The target is a DUF3558 domain-containing protein from an unclassified Streptomyces, possibly just one domain of it.

Target sequence: MVTPAWRVTRRAAPALGVAAALLAGLTACTGSTSYPTPKTLCDRTVDPDLLRALLRDGEIKARQDSVGDPKTSRCVVTVNGSTRLYVDEVRDQNYFDVQKETRVGPGPQQSGTSGNAVISDGRYVSLSPCPERGSKSNYVLDISLSVSAARAREQRSELEKFATAYQPEGLRVLGCSK

Starting minibinder, 76 residues: DFRKRFRFKNVAHSAHLLYIEENGDDDGDDADRVRDLLYALEDEIVASIPDDFDERSPEDYEAVALASLAALLARA

Predicted structure:
């Protein structure tokens, strides 16, 4: 069928009037026109370089979602309005074997760099002790990268780096400072 | 219940990846809609799992969750 090339070119017109007023600045080198990388997601400090590497280009936004489990908080991260990351944090969880209980789709499942953790294509799950909240209390970090299978496979290392840098901040916020 | 919700996420993650592989819609709007629908139905699917389900194997849990998802999608 005929291509929609004309649809793509027509979408430039409505923004020009507003952009002209905003671009009245005289600086020729405005590298600040790129989307800034946030330094927090849902009140958690994050490494902006690791976040940008994981999510690539685009406008990153985050929102706190409600879930049906009161011990779970969910931070949903979008890039240009499309959901790309789900960060679930579960507090006061009893011990479980993460590798035994995590079942991910195709692709290898490997132990993560911390003791009770798993990394796979597009998913990272870890369980960390939090004795400050109780001798049987654990913190669960469960991150899903919602992208294509090929990209999830390609970005396995970037996901694990982001998650292991995120984990201390989640623990700190819960009062599990180690 | 954390256990039911954690096992749901196993199923939802697998189904999302398999949908993209079967349909080749890596960054398309259809794959995004499937993902969004799975997470929009999470609470409803988890609530449909019997409270005594802990007696069943993980494979049986996945089969019941996928059947519940299919039934909900058939009504949409």
């Amino acid at each position: 069928m005929v291509t929609p090339a004309w649809r793509v070119t027509r979408r430039a017109a409505p923004a020009l009037g507003v952009a002209a007023a905003l671009l009245a600045g005289l600086t020729a080198c405005t590298g600040s026109t790129s989307y800034p990388t946030p330094k927090t997601l849902c009140d958690r400090t994050v490494d902006p370089d690791l976040l940008r590497a994981l999510l690539r280009d685009g406008e990153i936004k985050a929102r706190q979602d409600s879930v049906g489990d009161p011990k779970t908080s969910r931070c949903v991260v979008t890039v240009n309005g499309s959901t790309r990351l789900y960060v679930d944090e579960v507090r006061d969880q009893n011990y479980f074997d993460v590798q035994k209980e995590t079942r991910v789709g195709p692709g290898p499942q490997q132990s993560g760099t911390s003791g009770n953790a798993v990394i796979s294509d597009g998913r990272y799950v870890s369980l960390s002790p939090c004795p400050e909240r109780g001798s049987k209390s654990n913190y669960v970090l469960d991150i899903s990268l919602s992208v294509s299978a090929a990209r999830a496979r390609e970005q396995r290392s970037e996901l694990e780096k982001f998650a292991t840098a995120y984990q201390p901040e989640g623990l700190r916020v819960l009062g599990c400072s180690k | 219940d954390f256990r039911k919700r954690f096992r749901f996420k196993n199923v939802a993650h697998s189904a999302h990846l398999l949908y993209i592989e079967e349909n080749g819609d890596d960054d398309g709007d259809d794959a995004d809609r499937v993902r969004d629908l799975l997470y929009a139905l999470e609470d409803e699917i988890v609530a449909s799992i019997p409270d005594d389900f802990d007696e069943r194997s993980p494979e049986d849990y996945e089969a019941v969750a996928l059947a519940s998802l299919a039934a909900l999608l058939a009504r949409a």

The site spans target strands bearing charged and aromatic side chains (R74, R84, Y86, D88, R123, D142), a helix-and-loop stretch from F96 to P106, and the segment from S146 to R153. The starting binder meets it mainly through helices 1 and 2. All structures and binding effects here are model predictions, and experiments could show something different. Each step is compared with the parent, the best design up to that point. Residues belong to the binder unless marked as the target's.

Step 1, E42Y, ranks worse. In helix 2, E42 forms a salt bridge with target R74, which a neutral tyrosine cannot do. The lost charge is a plausible cause, but the variant cannot be placed reliably on the target.

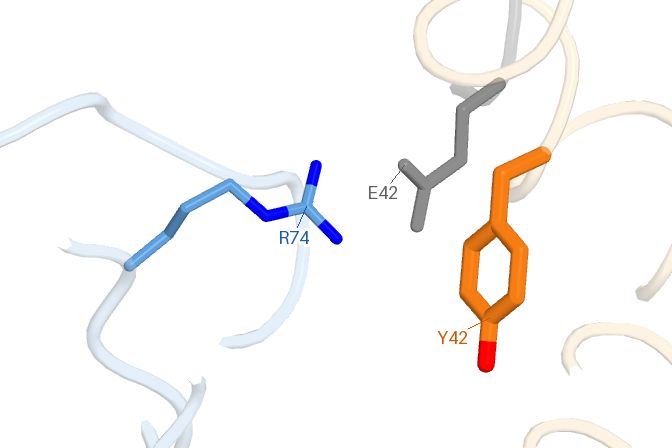
E42Y beside target R74, with the old side chain gray, the new one orange and target residues blue. Each close-up shows one of several predicted models, with close polar atoms joined by dashes; the discussion ignores those that don't recur across predictions.

Step 2 is K9L+N10T, and predicted affinity is higher. In helix 1, K9 gives up salt bridges with target D88 and D142 for a leucine that only grazes them. T10 keeps the hydrogen bond to target R123, switches its backbone partner from target E101 to R103, and lies against target V104. The whole binder also shifts, and R7 loses its salt bridge with target E101, so neither change can take the credit alone. This variant becomes the parent.

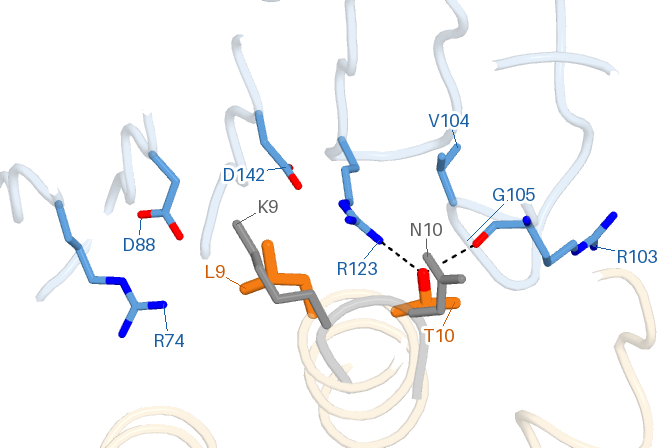
K9L+N10T among target D88, R103, V104, R123 and D142.

Step 3, R3A+F6R+P58Q, is predicted to weaken binding. A3 loses the salt bridge and hydrogen bond that R3 makes with target E101. R6 hydrogen-bonds to target T102 but leaves target V125, and its charge may suit this largely nonpolar patch poorly. Position 58 has only faint contact either way. The individual effects cannot be separated.

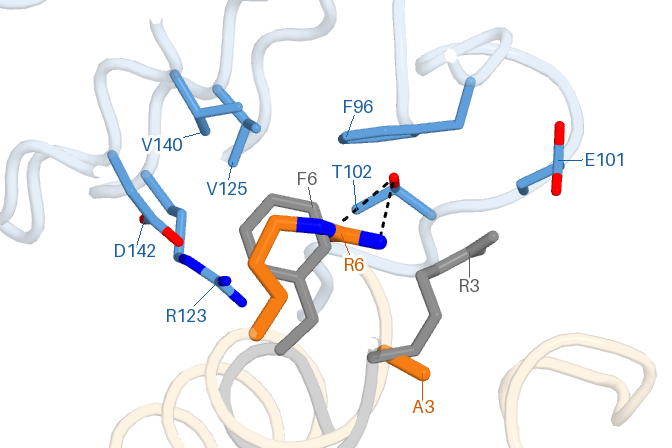
R3A+F6R with target F96, E101, T102, R123 and V125.

In step 4, F6Y+I20S+D32S ranks better. Y6 keeps an aromatic ring against target T102 and V125. S20 stays beside target S148 and adds a hydrogen bond to the backbone of target A149, which an isoleucine side chain cannot offer. S32 trades a salt bridge with target R84 for hydrogen bonds to target S146 and the target T83 backbone. Elsewhere, H16 bonds to the target V147 backbone and E21 pairs with target R153. Smaller side chains may let this end settle closer, though no change is tested alone. All three carry forward.

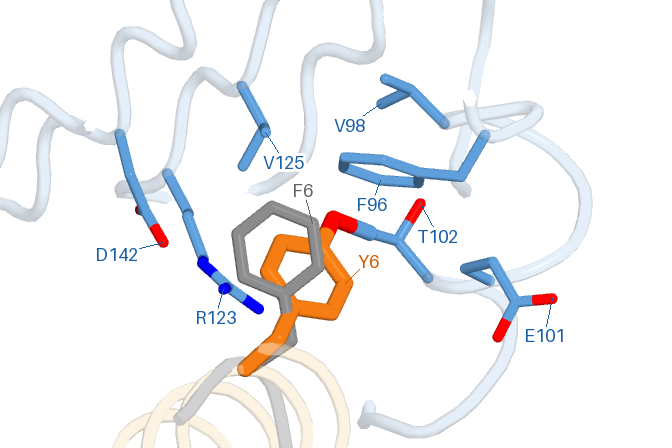
F6Y with target F96, T102, R123 and V125.

Step 5, E62V, leaves predicted affinity about the same. Neither side chain at this helix 3 position holds a lasting contact with the target, and the parent stays.

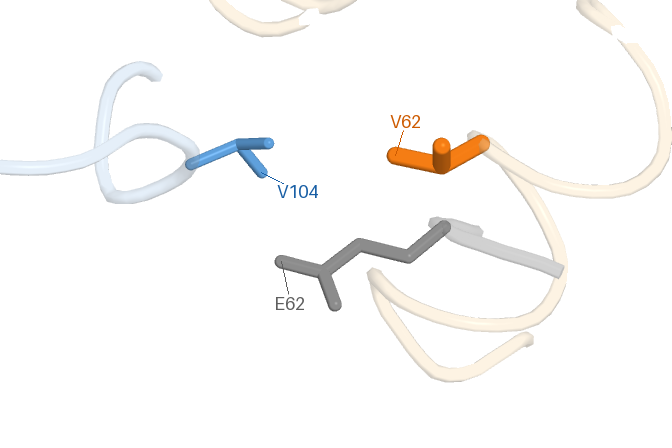
E62V near target V104, with the old binder overlaid on the new pose.

Step 6, S20T, is predicted to be harmless but no help. Threonine also has a hydroxyl, and it preserves the bond to the target A149 backbone and the contact with target S148. S20 is kept.

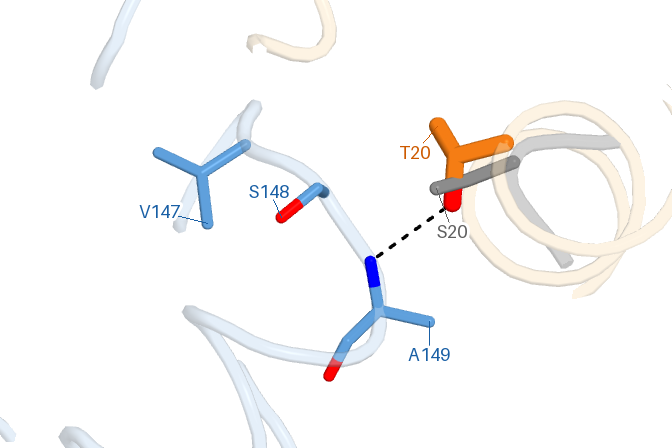
S20T beside target V147, S148 and A149.

With S32M in step 7, predicted affinity is far lower. The serine bonds to target T83 and S146, whereas the methionine variant has no dependable binding pose. A long side chain without a hydroxyl could either crowd this spot or cost useful hydrogen bonds.

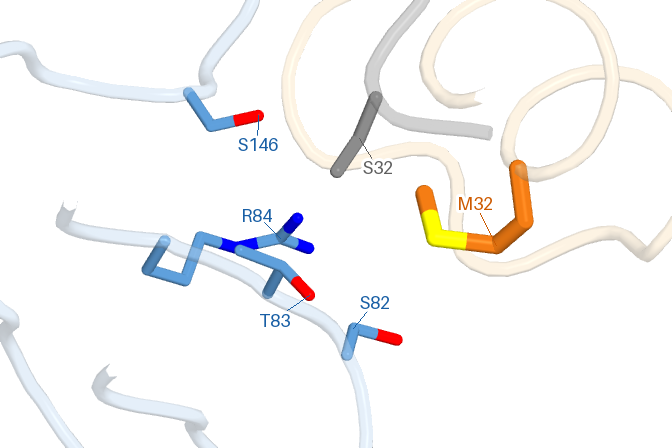
S32M laid onto the earlier pose, with target S82, T83, R84 and S146.

Step 8, H13N+Y39V, ranks about level with the parent. N13 retains the hydrogen bond to the target D121 backbone but not the ring's packing against target G122 and R123. V39 still meets target Y86 but no longer reaches target R74. New bonds from D27 to target R84 and from D29 to target S82 may offset the losses. Neither change is kept.

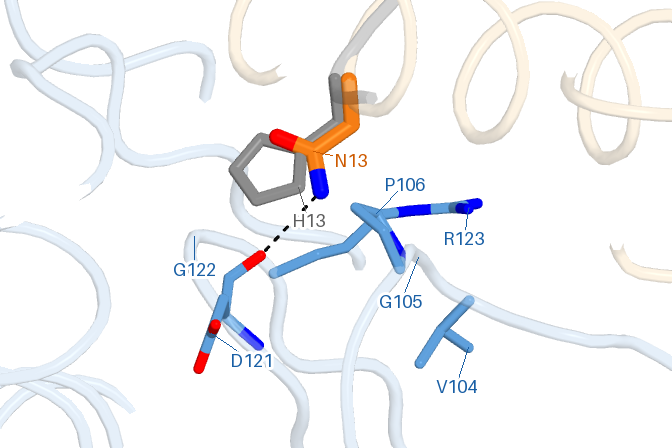
H13N with target D121, G122 and R123, the old binder overlaid on the new pose.

Step 9, Y61R, is predicted to strengthen binding. The tyrosine in helix 3 has no stable target contact. Arginine hydrogen-bonds to the backbone of target K100 and R103 and rests along target E101 and V104. Its long reach and hydrogen-bond donors suit exposed backbone carbonyls, and probably anchor helix 3 here. The variant becomes the parent, though it also brings D54 near the like charge of target E101.

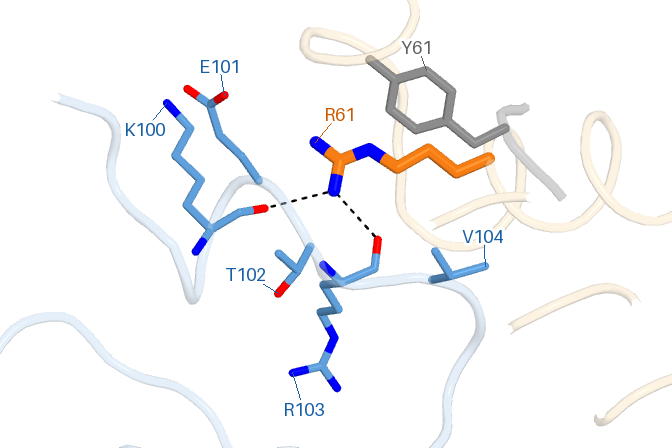
Y61R with target K100, E101, T102, R103 and V104.

In step 10, H16W ranks far worse. H16, in helix 1, fits against target S146 and V147 and bonds to the latter's backbone. Tryptophan merely brushes target V147, and Y6 loses contact with target F96. The larger ring probably cannot adopt the histidine's bonding geometry and disturbs the seating of the helix.

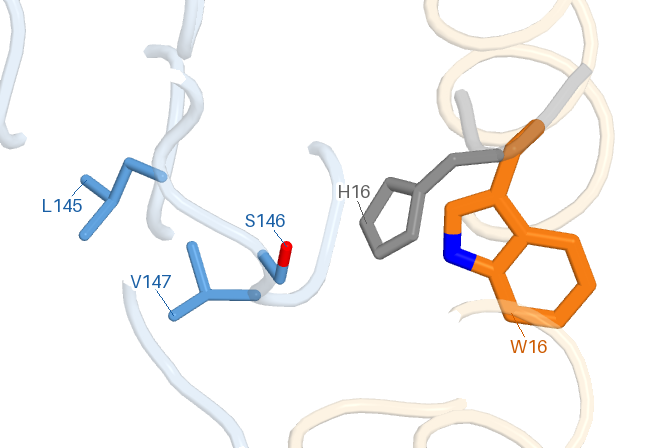
H16W beside target L145, S146 and V147.

Step 11, E21M+S32Q+E42F, is predicted to be very harmful. It removes the acids that pair with target R153 and R74 and lengthens the side chain beside target T83 and S146. The modelled pose is too uncertain to show new contacts. The result agrees with steps 1 and 7, but the share due to each change is unknown.

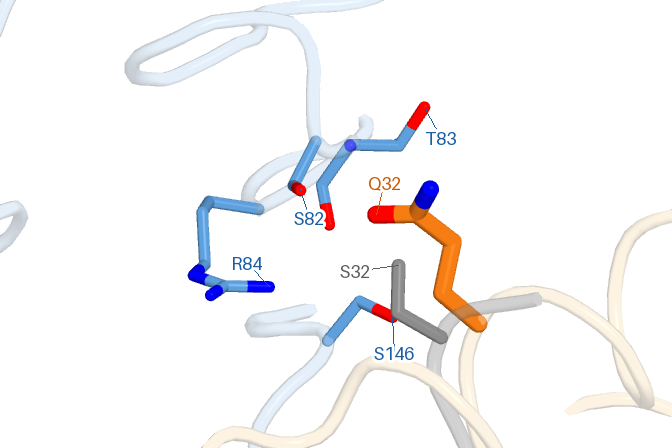
S32Q with target S82, T83, R84 and S146.

Step 12 is D54T, with predicted affinity essentially unchanged. This loop aspartate sits near target E101, and threonine replaces the like-charge approach with a neutral contact. The repulsion may be mild, or its relief may be offset by shifts at F2 and Y6. D54 stays.

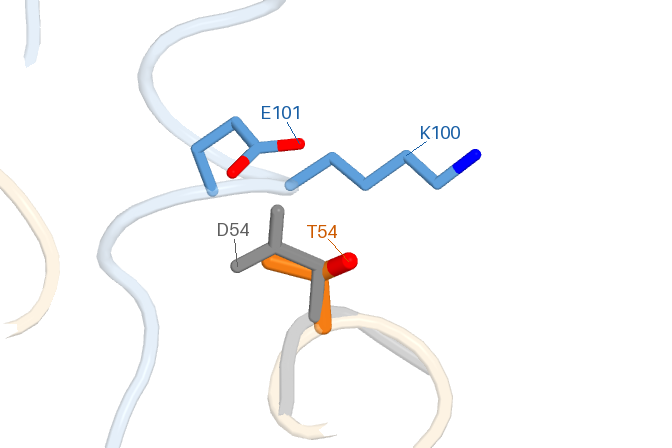
D54T near target K100 and E101, with the old binder overlaid on the new pose.

Step 13, S32A, ranks about the same as the parent. Alanine cannot make the serine's hydrogen bonds and only skims target T83, R84 and S146. Those bonds therefore look dispensable, which points to bulk as the likelier problem with methionine, and perhaps glutamine. S32 is retained.

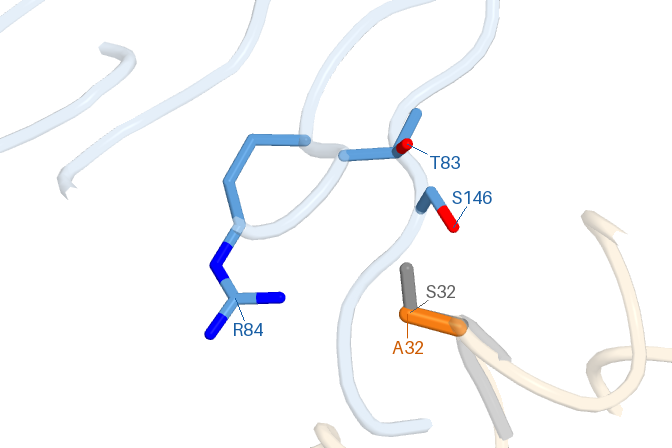
S32A beside target T83, R84 and S146.

In step 14, D25N is predicted to be neutral and is not adopted. The loop aspartate has only a glancing contact with target S148 and asparagine has none that persists, so the charge seems to matter little.

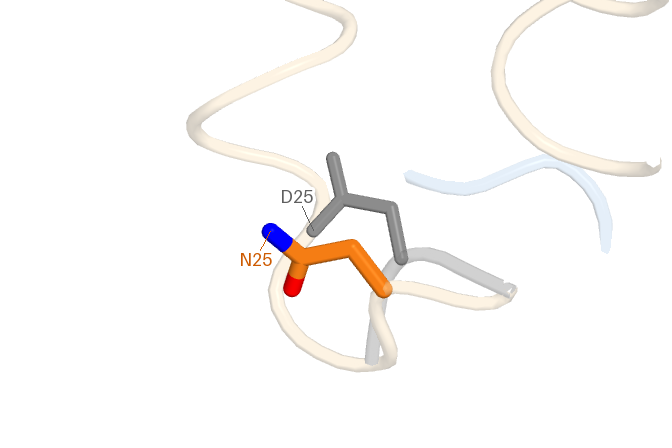
D25N, with no target residue close enough to be drawn.

Step 15, F8W+D29G+E62S, gives much lower predicted affinity. F8 hardly reaches target R74, but in this parent D29 forms a salt bridge with target R84 and E62 lies against target V104 and G105. None of the replacements keeps a steady contact, and glycine may also loosen helix 2. Step 5 does not clear E62S of blame, because E62 is not engaged in that earlier parent.

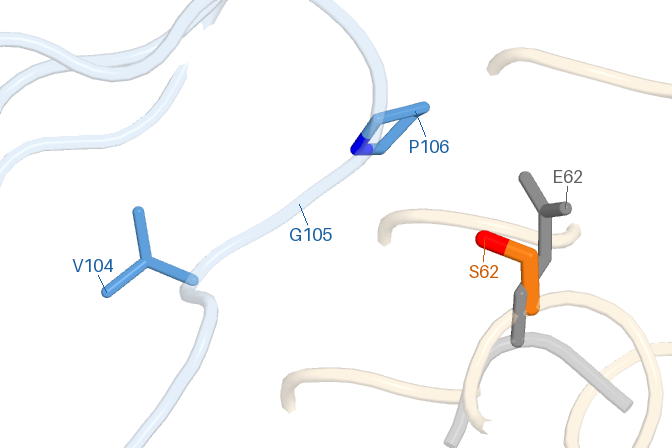
E62S with target V104, G105 and P106.

Step 16, L37A, makes no real difference to the ranking. Neither residue at this helix 2 position engages the target, and the parent is unchanged.

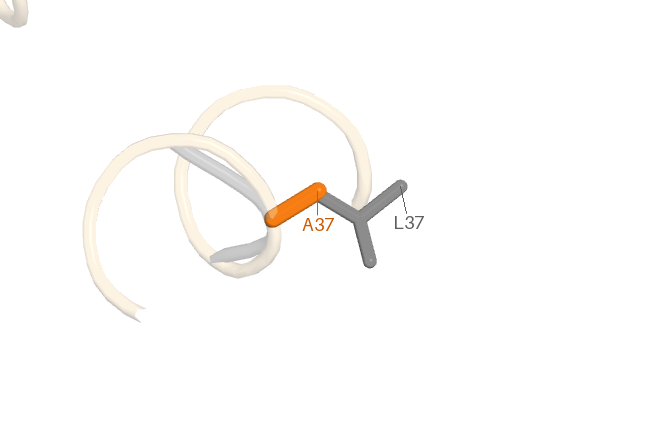
L37A, with the old binder overlaid on the new pose and no target residue near enough to draw.

Step 17, T10N+E62R+V64E, is predicted to be harmful. N10 keeps the bond to target R123 and regains the one to the target E101 backbone, but loses threonine's packing against target V104. R62 lets go of target V104 and G105, while position 64 has no steady contact either way. S14 also leaves target V104, so poorer coverage of that valine is a plausible shared cause.

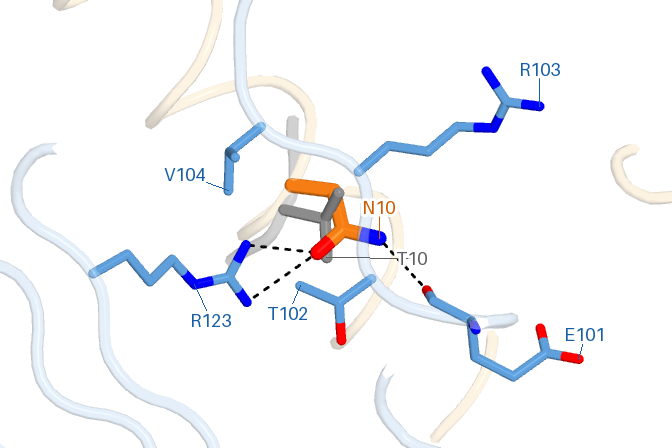
T10N among target E101, T102, R103, V104 and R123.

In step 18, R61V ranks worse. The short, nonpolar valine loses the arginine's bonds to the backbone of target K100 and R103, along with its packing. P58 also loses its backbone hydrogen bond with target G105, which supports the idea that R61 holds helix 3 against this loop.

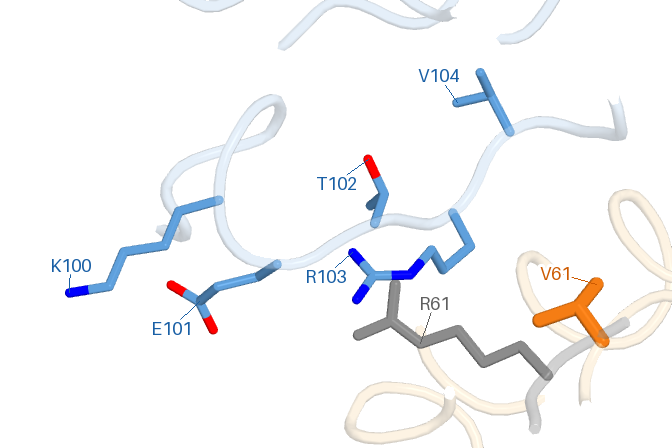
R61V with target K100, E101, T102, R103 and V104.

The best design is the step 9 variant, which carries F6Y+K9L+N10T+I20S+D32S+Y61R. It ranks far better than the start, and its interface is predicted with confidence.

Final sequence: DFRKRYRFLTVAHSAHLLYSEENGDDDGDDASRVRDLLYALEDEIVASIPDDFDERSPEDREAVALASLAALLARA

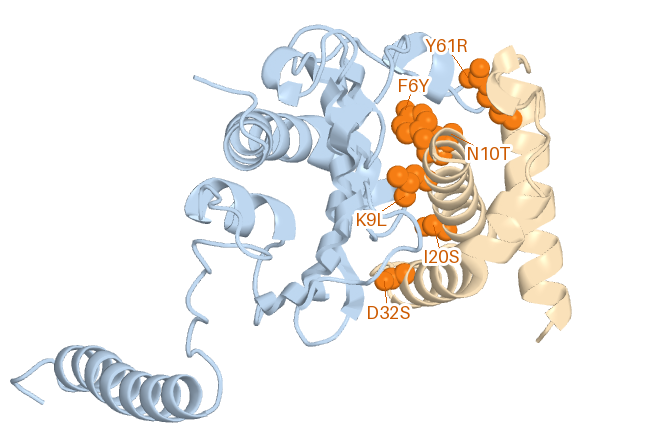
The final complex, with the target pale blue, the binder pale orange and side chains that differ from the start as orange spheres.

The predictions favor a binder whose helix 1 mixes packing with hydrogen bonds to the target backbone. The preferred set has an aromatic ring at position 6 against target F96, T102 and V125, leucine at 9, and threonine at 10 by target V104 and R123, although all three are judged only in combined changes. Further along, it has histidine at 16 for the target V147 backbone and serine or threonine at 20 for that of target A149.

On helix 2, the predictions favor a small residue at 32, serine or alanine, and glutamate at 42 facing target R74. Acids at 21 and 29 pair with target R153 and R84, but their separate value is untested. On helix 3, arginine at 61 has the clearest support, while P58 and E62 cover target V104 and G105. Positions 25, 37 and 54 tolerate the changes tried. The predictions argue against tryptophan at 16, long side chains at 32, aromatics at 42, tyrosine or valine at 61, and combinations that strip contacts from target V104.